Nanobody substitutions against a Clostridium helix-turn-helix protein

The starting design is a 112-residue nanobody that rests its three CDRs and part of its framework against a helix-turn-helix type 11 domain-containing protein from Clostridium. All structures and binding changes here come from computer prediction, not from the lab.

Target sequence: MVYINSRCKKILEMLLNAEYYTSLKQITEELGVSKRSIYYDICKLNEWLTYYNVSELEIIRGKGIIISKKDKQKINMIVY

Starting nanobody: EVQLVESGGGLVQAGGSLRLSCVASGIILSKRVIAWYRQPPGNERDWVATILPDGTRYADSVKGRFTVSRDNAKNTLYLQMNSLEPEDTATYYCWDLKTEIWGQGTLVTVSS

Predicted structure:
Amino acid sequence: MVYINSRCKKILEMLLNAEYYTSLKQITEELGVSKRSIYYDICKLNEWLTYYNVSELEIIRGKGIIISKKDKQKINMIVY
Amino acid sequence: EVQLVESGGGLVQAGGSLRLSCVASGIILSKRVIAWYRQPPGNERDWVATILPDGTRYADSVKGRFTVSRDNAKNTLYLQMNSLEPEDTATYYCWDLKTEIWGQGTLVTVSS
């Protein structure tokens, strides 16, 4: 099984609840961790998403991360 | 080519039970995330349940009454519906997360 740790779960929750891009600054401030740590967490999340055949998260320079409405629906069927 | 075919729908009295089938071809169900949805007359499709390789998930409205299972040898997904209510009246669909393909649906009518 591919496991997702509690910090990755918090990041995923932030992204699922957002209507617009979530900047890396917002994530670092919310979690109290470095950007380097967030990049590592995104890599782990992408392993998990790929296991479930969901699109990988992409960090958009100058904006951050957004999950499409379609992918949010897929993820919600898995985590709940 | 991927196909999902639902069957088992029909007319049933409130309080009754019904089992729906979703037969898959072109995919191996044991490795897929497949969901049951339903569309009540005049309404949008609502999520009902999901089967994953390692678990199941249910909407609150059906939890405890509906059970999803699969038969890997027949590549078939089942939805066991117990304690049916008139509000469960809908066309039921199965849906493959990866390909996003829907079945044609099977109609369930629950009479009071």

Numbering runs sequentially along each chain, without an antibody numbering scheme. In CDR1, Val33 lies against target Tyr52. In CDR2, Leu52 meets target Tyr52 and Ile78, Asp54 touches Met1, and Arg57 reaches Ile78 and Tyr80. Framework residues Tyr37 and Trp47 cover target Met77, as does Trp95 of CDR3. Trp95 and Leu97 also lean on target Lys74, Lys98 touches Asn53, and Glu100 forms salt bridges with Lys70 and Lys74. Each round makes one substitution in the running best, initially this design.

Round 1 changes threonine 50 to valine, and relative to the running best, predicted binding is essentially unchanged. Replacing this CDR2 hydroxyl with a methyl keeps the shape, and either side chain only grazes target Met77. Binder Trp47 loses its contact with that methionine. The starting design stays.

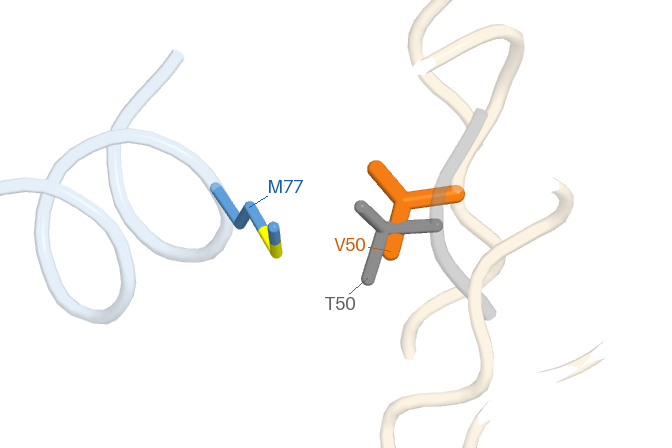
Threonine 50 to valine beside target Met77, with the old side chain in gray, the new one in orange and target residues in blue. Dashes in these pictures mark polar contacts in a single prediction; the text counts only contacts that most of the models share.

Round 2 sets arginine 57 to valine against the running best: predicted binding is stronger. The arginine hydrogen-bonds to the backbone of target Ile78 and rests on Tyr80. Valine gives up that bond but packs against both residues, while binder Trp47 and Asp60 gain contact with Tyr80, Asp60 through a hydrogen bond as well. The shorter side chain may let the framework settle around that ring. Val57 is carried forward.

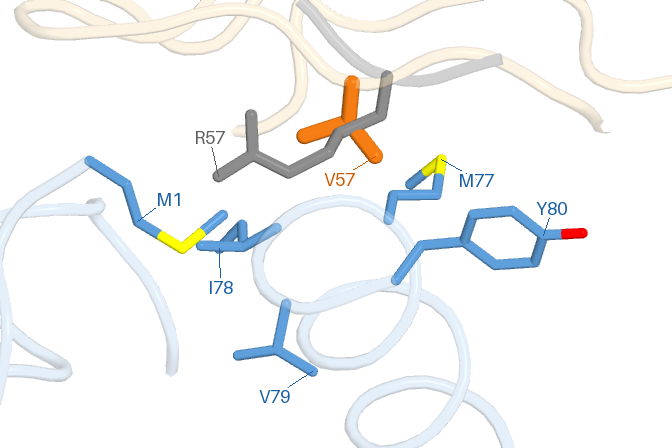
Arginine 57 to valine, with target Met77, Ile78 and Tyr80.

Round 3 tries alanine 35 to phenylalanine, and the variant is predicted to bind much worse. The CDR1 alanine only brushes target Met77, and with phenylalanine no reliable binding arrangement emerges. There is probably too little room for a ring here.

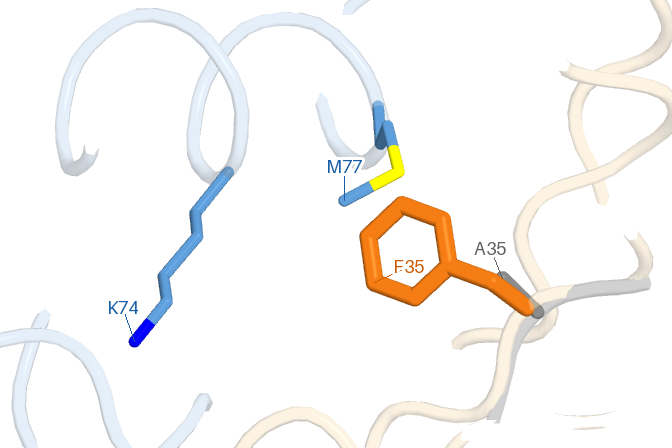
Alanine 35 to phenylalanine, overlaid on the earlier pose near target Lys74 and Met77.

In round 4, the predicted effect of glutamate 100 to alanine, judged against the running best, is a large reduction in binding. Alanine cannot make the salt bridges to target Lys70 and Lys74, and the complex becomes uncertain. The charge pairing may help hold CDR3 in place.

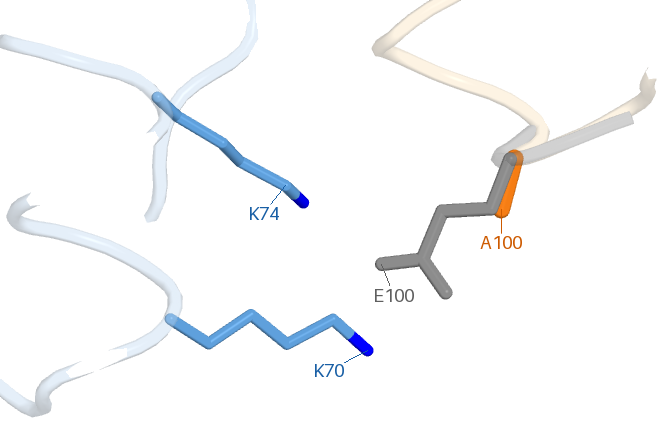
Glutamate 100 to alanine, overlaid on the earlier pose by target Lys70 and Lys74.

Round 5's variant, aspartate 54 to tyrosine, falls far below the running best in predicted binding. In the running best, the aspartate hydrogen-bonds to target Tyr52 and the backbone of Val2, and its own backbone pairs with that of Met1. Tyrosine yields no dependable pose, plausibly because a bulky, neutral ring cannot reproduce this close polar fit.

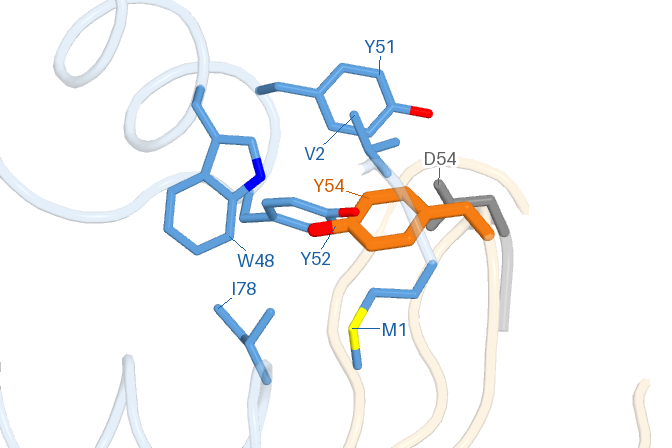
Aspartate 54 to tyrosine, overlaid on the earlier pose among target Met1, Val2, Tyr51 and Tyr52.

The binder in round 6, with glutamate 100 to isoleucine, is a much weaker predicted hit than the running best. Its placement on the target is uncertain. Isoleucine offers more nonpolar surface than alanine, but that apparently cannot replace the attraction to target Lys70 and Lys74.

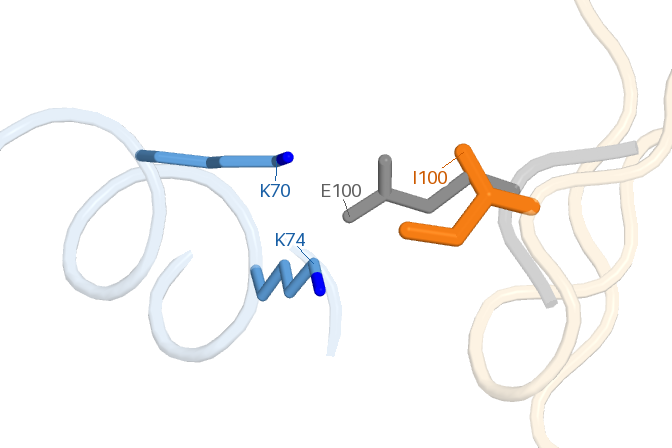
Glutamate 100 to isoleucine, overlaid on the earlier pose by target Lys70 and Lys74.

Round 7 changes lysine 98 to histidine, and predicted binding deteriorates sharply. The lysine's only steady partner is target Asn53, yet histidine leaves the nanobody without a convincing pose. That modest contact does not explain so large a loss.

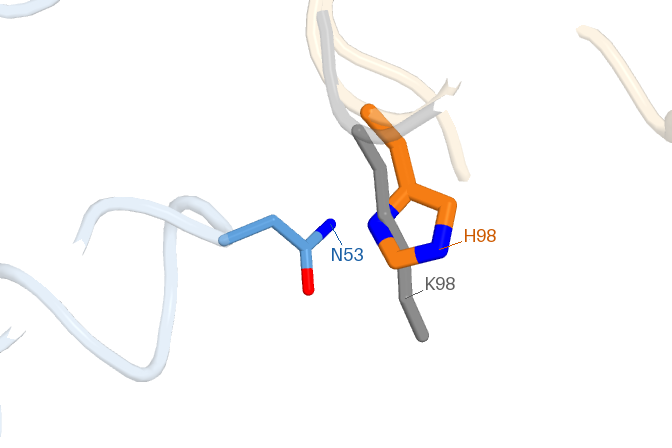
Lysine 98 to histidine beside target Asn53.

Round 8 compares valine 33 to serine with the running best: predicted binding is stronger. Valine simply leans on target Tyr52, whereas serine hydrogen-bonds to that residue's backbone and to Asn53, which the binder's backbone also engages. A small hydroxyl seems to suit this polar edge. Elsewhere, binder Asp54 gains packing on target Tyr52 and the Leu97 backbone bonds to Lys74, while Val57 loses its packing and Thr50 loses a bond to the Met77 backbone. Ser33 is carried forward.

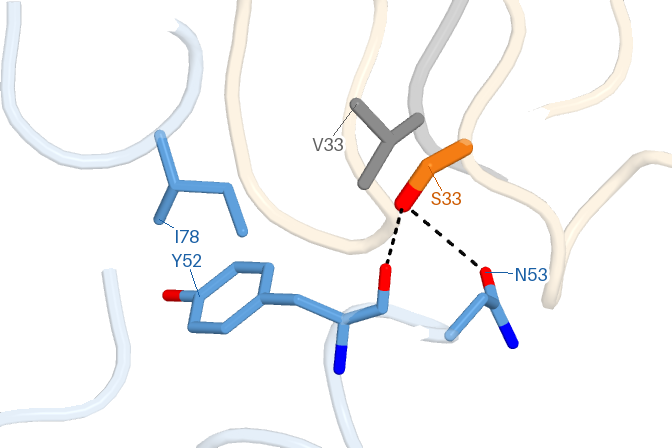
Valine 33 to serine, with target Tyr52, Asn53 and Ile78.

Round 9 tries lysine 98 to tyrosine, and this variant is expected to bind worse. Tyrosine touches target Asn53 just as lysine does, so the contacts leave the decline unexplained. Taken with histidine, the result suggests that lysine's flexibility or charge matters here.

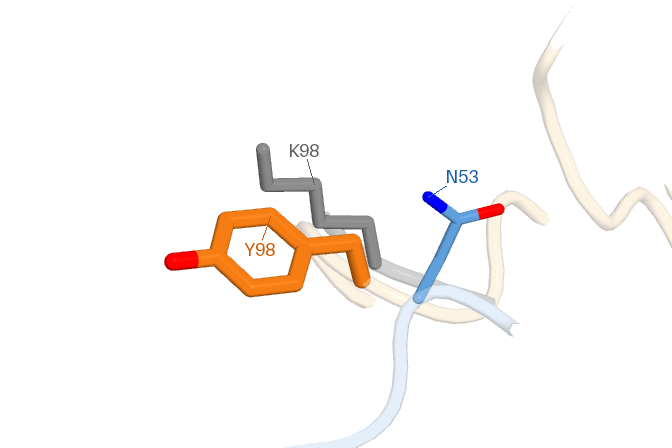
Lysine 98 to tyrosine beside target Asn53.

In round 10, the computed effect of leucine 97 to valine is a large reduction in binding. Both CDR3 residues pack on target Lys74 and hydrogen-bond to it through their backbone. Binder Val57 and Trp95 even gain contact with Tyr80 and Met77, respectively. The contacts do not account for the drop, though the shorter valine may leave space unfilled.

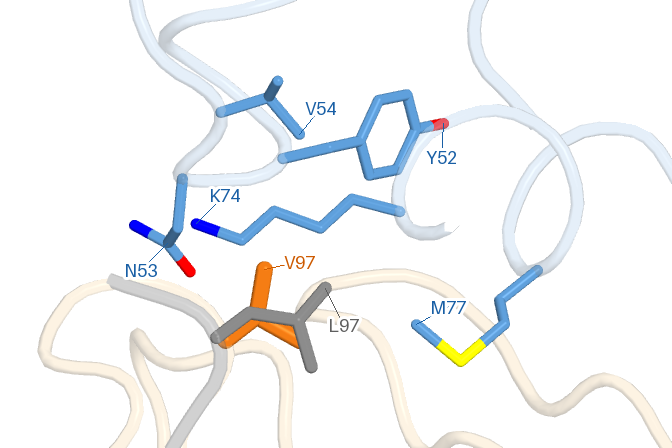
Leucine 97 to valine, with target Val54, Lys74 and Met77.

Round 11's variant, leucine 97 to phenylalanine, outperforms the running best in predicted binding. The interactions with target Lys74 remain, and the ring also reaches Val54, Met77 and Ile78, apparently filling a hydrophobic hollow that leucine only enters. Binder Leu52 gains contact with target Met1, and Val57 and Asp60 pack on Tyr80. Phe97 is carried forward.

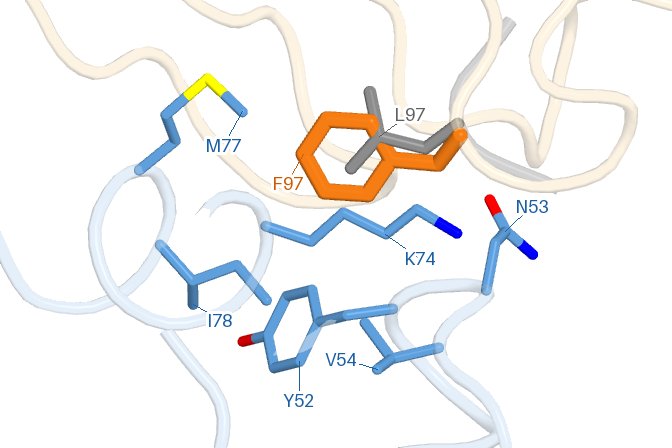
Leucine 97 to phenylalanine among target Val54, Lys74, Met77 and Ile78.

The binder in round 12, with phenylalanine 97 to histidine, is a far weaker predicted hit than the running best. No trustworthy pose is found. Histidine keeps a ring, but a smaller, polar one, which probably suits the greasy surface of target Val54, Met77 and Ile78 poorly.

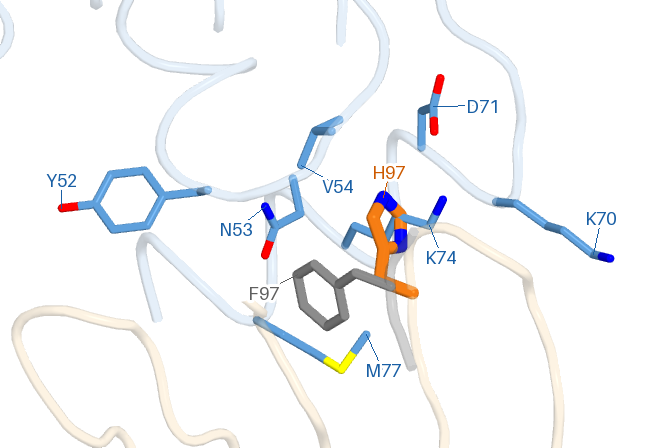
Phenylalanine 97 to histidine, overlaid on the earlier pose near target Val54, Lys74 and Met77.

Round 13 changes valine 57 to methionine, and predicted binding deteriorates steeply. Valine rests on target Tyr80, while methionine gives no settled complex. A compact side chain may fit best, although length alone is an incomplete explanation, since the long arginine has a place in the starting interface.

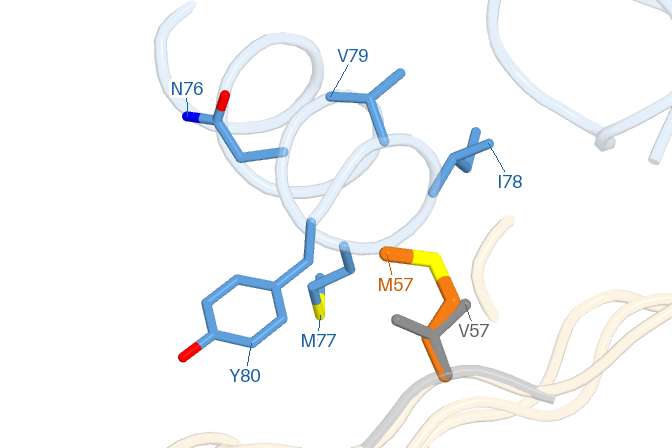
Valine 57 to methionine, overlaid on the earlier pose near target Ile78 and Tyr80.

Round 14 sets aspartate 54 to glutamate against the running best: predicted binding is weaker. The charge is the same, but the hydrogen bonds move from target Tyr52 and the Val2 backbone to Tyr51 and the Met1 backbone. Packing on Tyr52 disappears, as does binder Leu52's contact with Met1. The extra methylene seems to carry the acid past its best position.

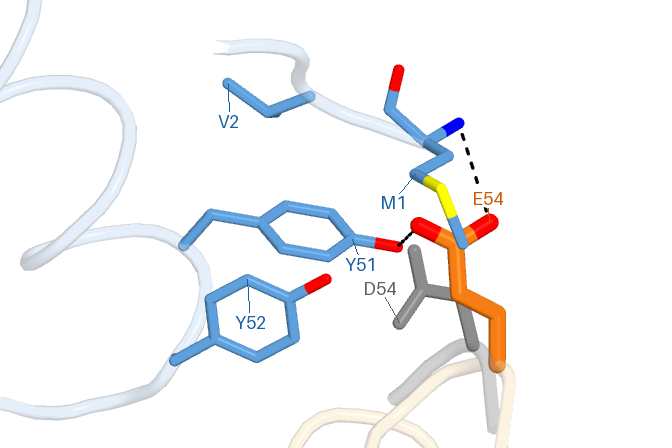
Aspartate 54 to glutamate, with target Met1, Val2, Tyr51 and Tyr52.

Round 15 tries glutamate 100 to lysine, and the variant is predicted to bind far worse, with no reliable pose. Although the glutamate lies near the like-charged target Asp71, reversing its charge removes the salt bridges and probably repels Lys70 and Lys74. As with alanine and isoleucine, the missing acid is the likely cause.

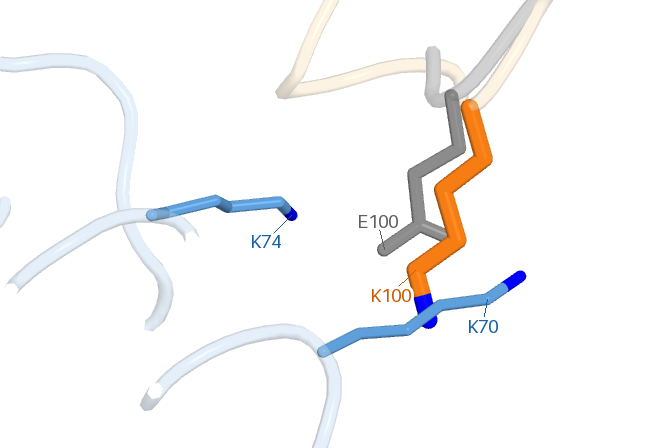
Glutamate 100 to lysine, overlaid on the earlier pose by target Lys70 and Lys74.

In round 16, the modelled effect of glycine 55 to phenylalanine is a large reduction in binding. The glycine has no lasting target contact, yet its replacement leaves the complex uncertain. Glycine permits backbone angles that other residues resist, so the substitution may distort the CDR2 turn holding Asp54.

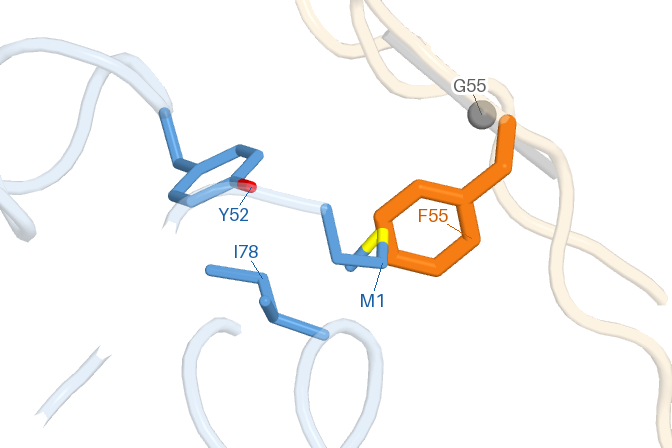
Glycine 55 to phenylalanine, overlaid on the earlier pose near target Met1, Tyr52 and Ile78.

Round 17 returns to threonine 50 to valine, and the variant outperforms the running best in predicted binding. Where threonine grazes target Met77, valine now packs against it, and binder Ala35 joins in. Binder Leu52 loses Met1, and Phe97 loses Val54. The same substitution is neutral in round 1, so the changes since then may have positioned Met77 to benefit from a nonpolar neighbor. Val50 is kept.

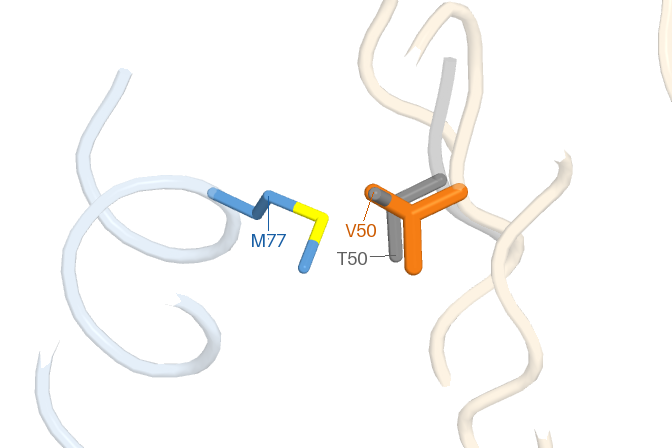
Threonine 50 to valine beside target Met77.

The best design overall carries valine 33 to serine, threonine 50 to valine, arginine 57 to valine and leucine 97 to phenylalanine. It is predicted to bind far better than the starting design, with a confidently modelled interface.

Final nanobody: EVQLVESGGGLVQAGGSLRLSCVASGIILSKRSIAWYRQPPGNERDWVAVILPDGTVYADSVKGRFTVSRDNAKNTLYLQMNSLEPEDTATYYCWDFKTEIWGQGTLVTVSS

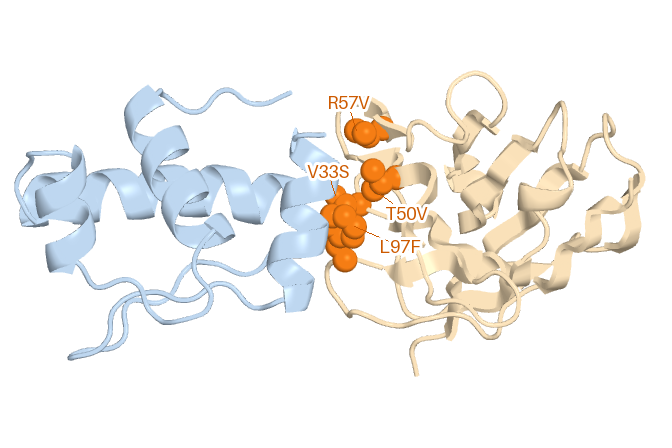
The final complex, with the target in pale blue, the binder in pale orange and the side chains that differ from the start as orange spheres.

For this target, the predictions favor a close nonpolar fit around its Met77, Ile78 and Tyr80. On the binder, that means a large hydrophobic ring at 97, a small residue at 35 and compact valines at 50 and 57, with Val50 helping only once the other substitutions are present. Binder Tyr37, Trp47, Leu52, Pro53, Asp60 and Trp95 complete the interface, but their replacement is untested.

At the edges, the predictions favor precise polar partners: serine at 33 for target Asn53 and the Tyr52 backbone, aspartate at 54 for Tyr52 and the start of the target chain, and glutamate at 100 for Lys70 and Lys74. They also favor keeping Gly55 and Lys98, despite their sparse contacts. They weigh against bulky rings at 35, 54, 55 and 98, a longer acid at 54, methionine at 57, valine or histidine at 97, and loss of the negative charge at 100.